Student: The target is a PilZ domain-containing protein from Exiguobacterium. Which part of it is the site?

Tutor: A patch of strands and loops, together with the end of the C-terminal helix. All structures and outcomes here are predicted by computation, and none is measured.

Student: The target sequence is: MKIKRNESFRYQFDQPVSGEFYLVKEGRRTPVGSMKIHNLSPSGMAIATPLKLPIDRSMSIVVEFSLLPGLEPLKLNGRILHEKWLDDQRLYGILLETMKEEQQQIIDMIKQFVKTTS

The starting binder, a nanobody, is: EVQLVESGGGLVQPGGSLRLSCAASGRISSFKFTAWYRQAPGKGRELVAGIYKNGRTYYADSVKGRFTISRDNAKNTLYLQMNSLRPEDTAVYYCVASNYYNVSSSGSRNDEGVYWGQGTLVTVSS

A model of the two together, with the target as the first chain:
């Protein structure tokens, strides 16, 4: 079992942020789908989408988003861990497979979002 | 439900100016992001300029220094002052008010909390 060791902060958006995703299995990728990001941390995110996503160990998800206009989009690999139901929507928990540099990029993007929108 | 009505579009020569207005039926100051998008014939919509709830502004690179977004909270009106107009500025301009800090450039008319006007045509031609 992996112990959650250093996830101490997860930013909750008061209104979800739009993004895109696709799934990858055995080197093949799906068409791009739309998502709404409900929360974000350096190692994870929660998304809503009208699409039903499989929770399959052999499958990965690629997410692409920018929190504000003009910021360089982040394109990150991840895995779908679980789903929850929220007001007729599927809310998926995503583990982001981020390197240290990507984790810092997420932190910086959240800081810029807070600075710009507060 | 918020309704947005644009006005001020028209035909103008290159180098000219126009001021677009967007009247809102609700409190424009309550939205997280209010903006002008444009769509040229045969192209997708693009964000031109936006103003956040806290008053900070955003401009696309193609319009920086030529366009100025502003809002008058007392009149519930969003403005776009367009100076030094070029033929490539020809487009239908849309007013958008959103409860989100980012809005898809393709725009979804079914997104709850995102409101689009019907658009006003700006033509820049000699």
């Amino acid at each position: 079992m992996k112990i959650k060791r250093n996830e101490s902060f997860r930013y909750q958006f008061d209104q979800p942020v739009s993004g895109e995703f696709y799934l990858v299995k055995e080197g093949r990728r799906t068409p791009v789908g739309s998502m709404k990001i409900h929360n974000l941390s350096p190692s994870g995110m929660a998304i809503a989408t009208p699409l039903k996503l499989p929770i399959d160990r052999s499958m990965s998800i690629v997410v692409e988003f920018s929190l504000l206009p003009g910021l360089e989009p982040l394109k990150l690999n991840g895995r779908i861990l679980h789903e929850k139901w929220l007001d007729d929507q599927r809310l998926y928990g995503i583990l982001l497979e981020t390197m240290k540099e990507e984790q810092q990029q997420i932190i910086d993007m959240i800081k810029q979002f807070v600075k710009t929108t507060s | 439900e918020v309704q947005l009505v644009e006005s001020g579009g028209g035909l103008v020569q290159p180098g000219g100016s126009l001021r677009l207005s967007c009247a809102a039926s609700g409190r424009i100051s309550s939205f997280k992001f209010t903006a002008w998008y444009r769509q040229a014939p045969g192209k997708g919509r693009e964000l031109v300029a936006g103003i956040y709830k806290n008053g900070r502004t955003y401009y696309a690179d193609s319009v920086k220094g030529r366009f100025t977004i502003s809002r008058d909270n007392a009149k519930n009106t969003l403005y776009l002052q367009m100076n030094s107009l070029r033929p490539e500025d020809t487009a239908v301009y849309y007013c958008v008010a959103s409860n989100y800090y980012n809005v898809s450039s393709s725009g979804s008319r079914n997104d709850e909390g995102v409101y689009w006007g019907q658009g006003t045509l700006v033509t820049v031609s000699s």

Numbering runs sequentially along each chain. Is predicted binding tighter or looser after the binder swaps R56->Q and N102->Y?

Tutor: Much looser. In the parent, our best design so far, R56 in CDR2 rests against target T116, and N102 in CDR3 hydrogen-bonds to the backbone of target S18 and S66. The mutant has no reliable placement, and the pair doesn't tell us which swap is responsible.

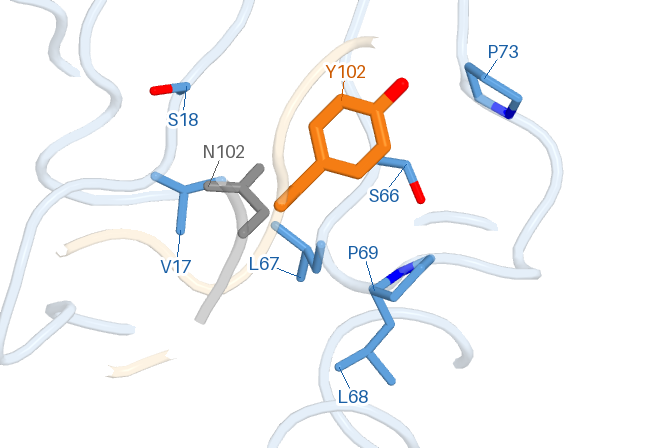
N102->Y near target S18, S66 and L67, with the old side chain gray, the new one orange and target residues blue. These views use one predicted model apiece and draw its polar contacts as dashes; the discussion ignores those that don't recur across predictions.

Student: Does R56->Q alone retain, exceed or fall short of the parent's predicted binding?

Tutor: It falls short. Arginine lay against target T116, whereas the glutamine mutant cannot be placed with confidence. The starting design remains the parent.

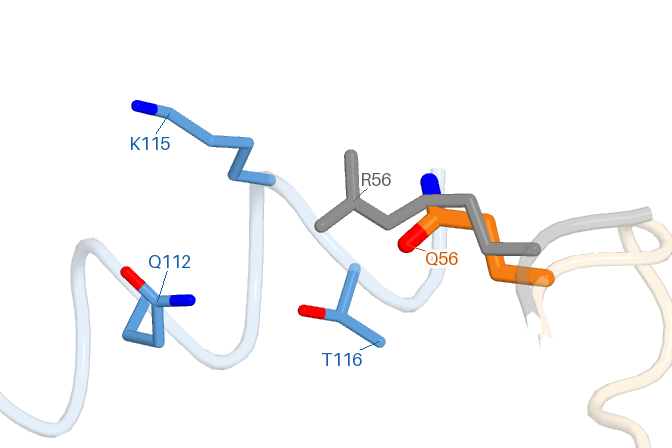
R56->Q near target Q112, K115 and T116.

Student: Does E112->P reduce binding?

Tutor: No, predicted binding increases, and this mutant becomes the parent. Neither residue at this CDR3 position touches the target consistently, so contacts don't explain the gain. Proline may stiffen the loop in a useful shape.

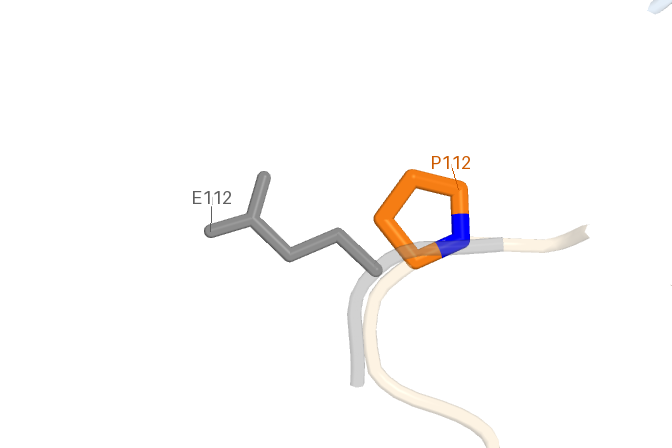
E112->P, with the old binder laid onto the new pose and no target residue close enough to draw.

Student: On this new parent, does R56->Q leave affinity intact?

Tutor: No, predicted affinity drops. Glutamine keeps the contact with target T116 and adds a hydrogen bond to the backbone of target K115, while binder Y52 gains contact with target P69. These additions don't account for the loss.

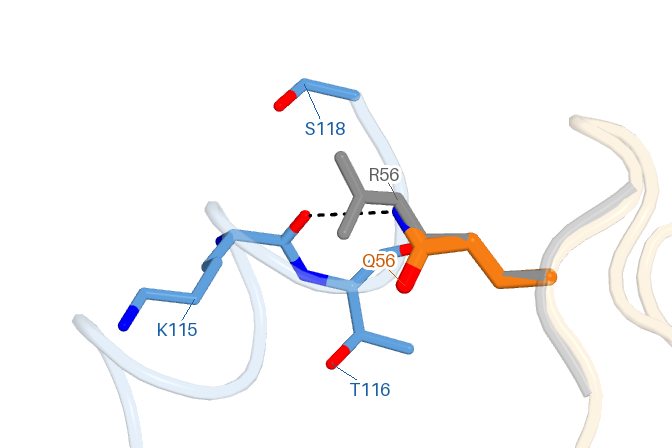
R56->Q near target K115, T116 and S118.

Student: I'm tempted to drop the mutant with F33->L and N102->L. Would I miss a better binder?

Tutor: No, predicted binding declines sharply. The parent's F33, in CDR1, lies against target P69, and its N102 bonds to the target backbone at S18 and S66. With both replaced, no dependable complex emerges.

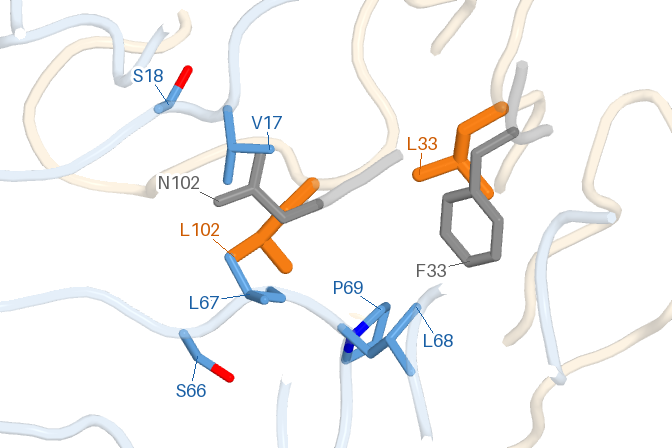
N102->L and F33->L near target S18, S66 and P69.

Student: Tighter or looser after D111->R?

Tutor: Far looser in the prediction. D111 in CDR3 forms a salt bridge with target K36. Arginine would put a positive charge near that lysine, which plausibly explains why the mutant finds no settled position.

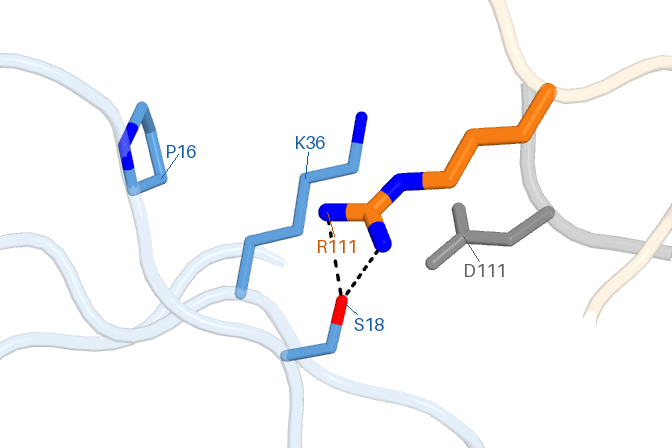
D111->R near target P16, S18 and K36.

Student: How does Y100->S measure up to the parent?

Tutor: It retains about the same predicted binding, so the parent stays. Y100 in CDR3 leans on target P16 and K36, while serine only grazes target P16 and S18. The ring seems dispensable in this parent.

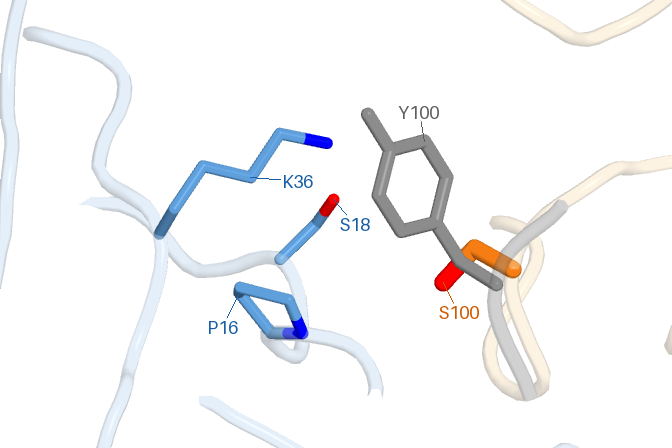
Y100->S near target P16, S18 and K36.

Student: Do F33->V and Y101->R together reduce binding?

Tutor: Yes, the predicted loss is large. Binder F33 meets target P69, and Y101 in CDR3 sits against F113 and T117 on the target helix. The mutant's placement is uncertain, and losing either aromatic ring could be the cause.

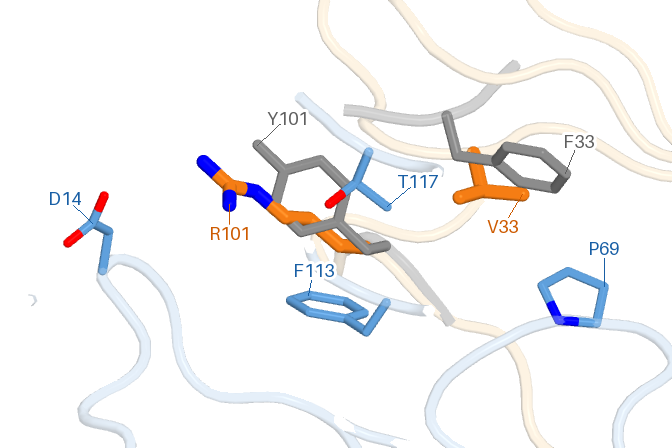
Y101->R and F33->V near target D14, P69, F113 and T117.

Student: Is affinity intact after Y52->H with Y100->H?

Tutor: No, computed affinity drops steeply. Y52 in CDR2 covers target L68 and T116, and binder Y100 covers target P16 and K36. Smaller, more polar histidines may suit these surfaces poorly, but there is no trustworthy pose, and neither swap is isolated.

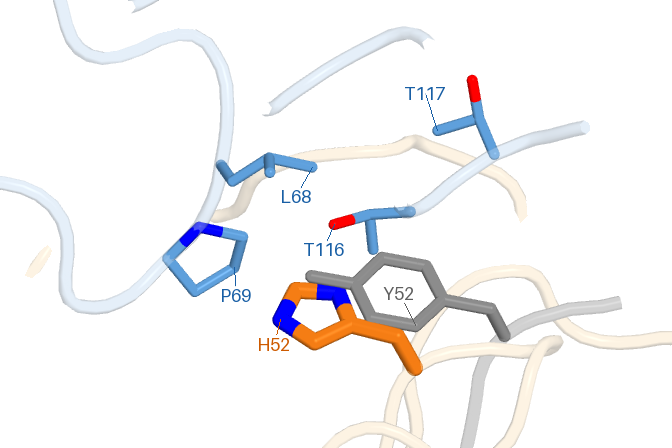
Y52->H near target L68, P69, T116 and T117.

Student: Would I miss a better binder by skipping N54->S with Y100->W?

Tutor: No, predicted binding is much weaker. N54 in CDR2 hydrogen-bonds to the backbone of target T116 and S118. Serine might be too short for that, or tryptophan too bulky beside target P16 and K36. The mutant's structure is too uncertain to say.

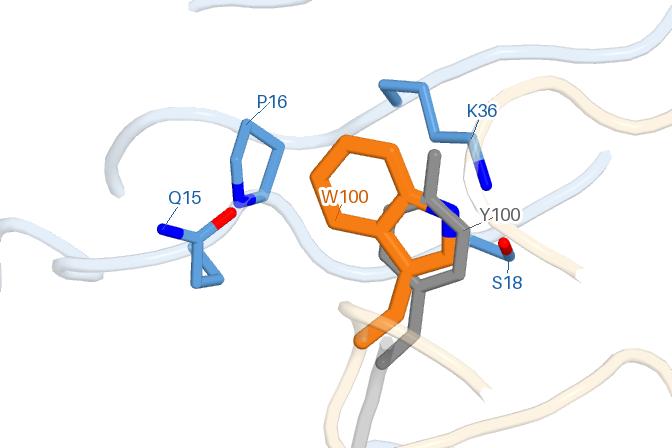
Y100->W near target Q15, P16, S18 and K36.

Student: Tighter or looser after N102->L alone?

Tutor: Tighter, as modelled, and it is carried forward. Leucine gives up the bonds to the backbone of target S18 and S66 and only brushes target S18 and P69. Elsewhere, binder Y101 gains packing and a hydrogen bond with target D14, and binder Y52 trades target L68 for T117. Binder F33 and Y58 lose target P69 and G70, respectively.

The benefit may come from this rearrangement. It also suggests that F33->L was the liability when paired with this swap.

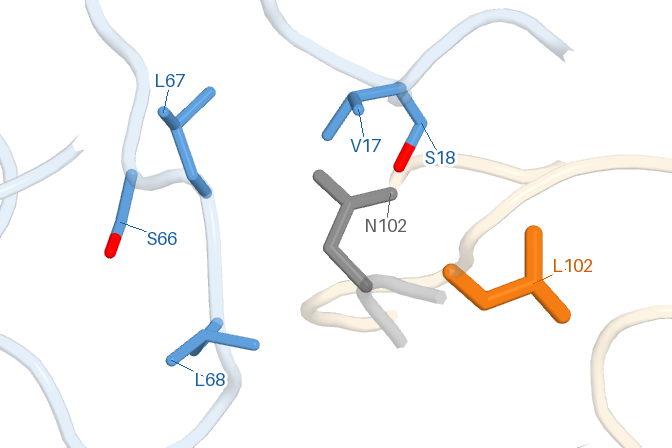
N102->L near target V17, S18, S66 and L67.

Student: Does the mutant with R56->S and V103->S match, exceed or fall short of that parent?

Tutor: It exceeds it in predicted binding and takes over as parent. Binder S56 keeps arginine's packing and backbone bond at target T116, but loses the bond to target K115 seen in the previous parent.

In CDR3, V103 touched target S66, L67 and L68 and bonded through its backbone to target S18. Serine still meets both leucines and adds hydrogen bonds with target S18 and S66. Binder Y52, N54 and Y58 also pick up target L68, T117 and G70, respectively. A hydroxyl seems well suited beside target S18, though neither swap can take sole credit.

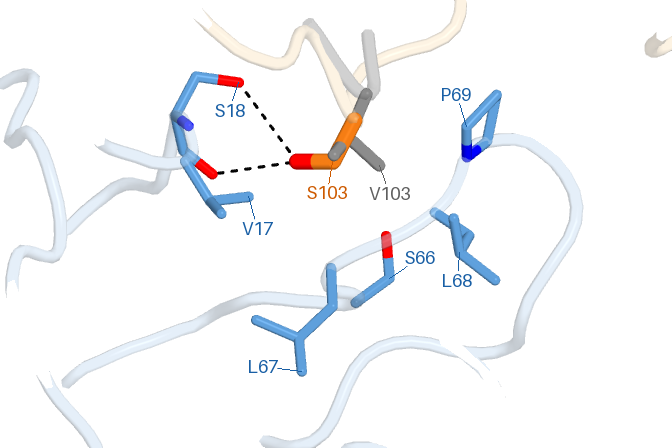
V103->S near target S18, S66, L67 and L68.

Student: Does going back with L102->N reduce binding?

Tutor: Yes, greatly, in the prediction. Leucine only skims target S18 and P69, yet restoring asparagine leaves no convincing complex. Earlier parents accommodated asparagine, so its effect probably depends on the other swaps. Direct contacts don't explain it.

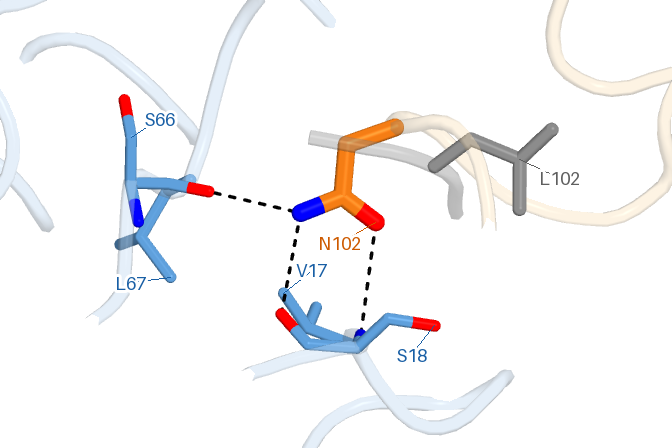
L102->N near target V17, S18, S66 and L67.

Student: Does Y52->L leave affinity intact?

Tutor: No, expected affinity falls a long way. The tyrosine spans target L68, T116 and T117, linking a loop to the helix. The mutant has no reliable placement, perhaps because leucine cannot cover that breadth.

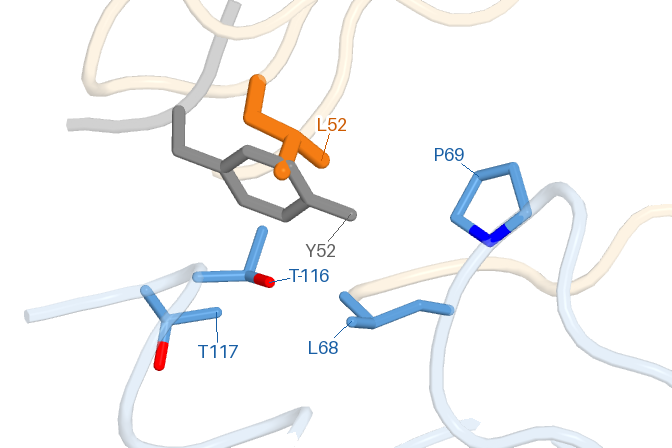
Y52->L near target L68, P69, T116 and T117.

Student: I'm tempted to leave out N54->Q. Would I lose a better binder?

Tutor: No, modelled binding is far worse. Binder N54 bonds to the backbone of target T116, T117 and S118. Glutamine offers the same amide on a longer arm, yet gives no dependable pose, suggesting that reach matters here.

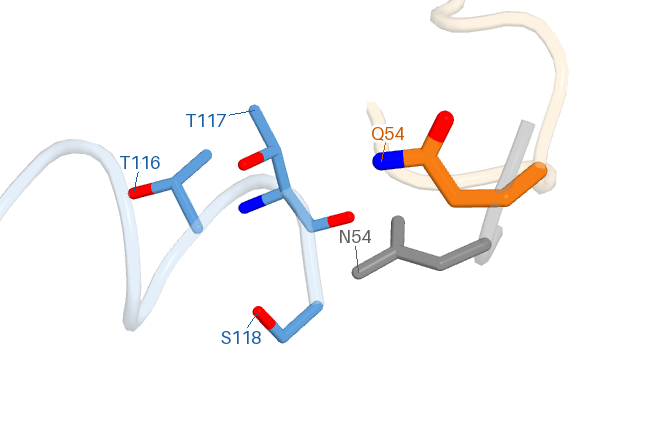
N54->Q near target T116, T117 and S118.

Student: Tighter or looser after Y100->L?

Tutor: Neither, really, in the prediction, and the parent stays. Leucine takes over tyrosine's contacts with target P16 and K36, although binder D111 loses its salt bridge to that lysine. An aliphatic side chain apparently serves about as well as the ring.

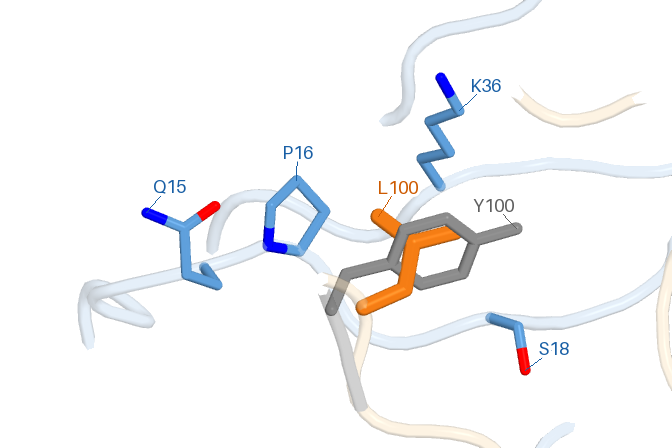
Y100->L near target Q15, P16, S18 and K36.

Student: Does S103->T retain, exceed or fall short of the parent's binding?

Tutor: It is predicted to exceed it, and becomes the parent. Threonine keeps side-chain and backbone hydrogen bonds to target S18, though the bonds to that residue's backbone and to target S66 go. Its packing extends from target L67 and L68 to P69, so the added methyl probably suits this nonpolar loop.

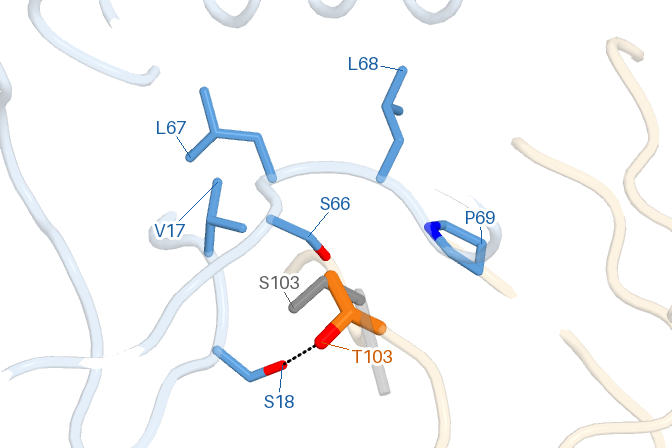
S103->T near target S18, L67, L68 and P69.

Student: Does Y100->S reduce binding in this parent?

Tutor: Yes, predicted binding falls. Tyrosine contacts target P16 and K36, while serine reaches only P16. The same swap was neutral earlier, so the value of that packing seems to depend on the rest of the interface.

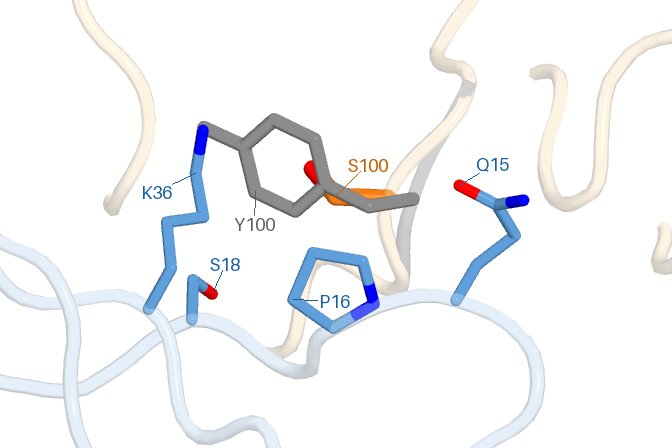
Y100->S near target Q15, P16, S18 and K36.

Student: Which design is best overall?

Tutor: The one carrying R56->S, N102->L, V103->T and E112->P relative to the start. It is predicted to bind far better than the starting nanobody, with a confidently modelled interface.

Its sequence is: EVQLVESGGGLVQPGGSLRLSCAASGRISSFKFTAWYRQAPGKGRELVAGIYKNGSTYYADSVKGRFTISRDNAKNTLYLQMNSLRPEDTAVYYCVASNYYLTSSSGSRNDPGVYWGQGTLVTVSS

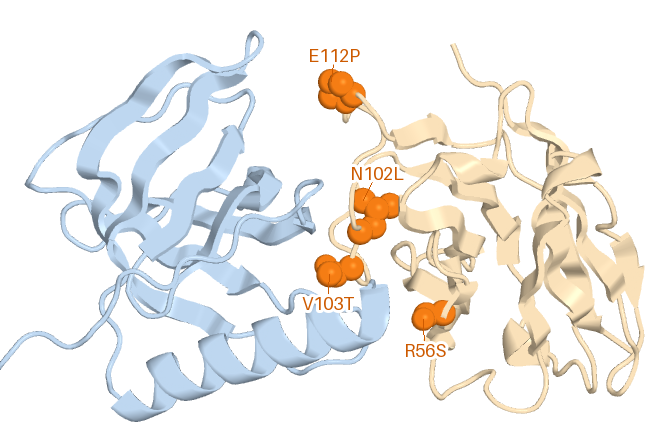
The whole final complex, with the target pale blue, the binder pale orange and side chains that differ from the start as orange spheres.

Student: So what does this target want from a binder?

Tutor: Around the end of the target helix, the predictions favor a broad aromatic at binder position 52 and a short amide at 54 that reaches the target backbone. Serine fits at 56. Binder Y101 links the helix to the target stretch from D14 to S18, though it was never swapped alone.

At binder 103 they favor threonine, with a hydroxyl for target S18 and a methyl for the loop from L67 to P69. They also favor leucine at binder 102 and proline at 112, despite little or no direct contact, and tyrosine or leucine at 100 to cover target P16 and K36. Binder K32 and D111 supply opposite charges for target D14 and K36.

The predictions argue against arginine at binder 111, leucine at 52, glutamine at 54 or 56 and probably leucine at 33. Once the other favored swaps are in place, they also disfavor asparagine at 102 and serine at 100.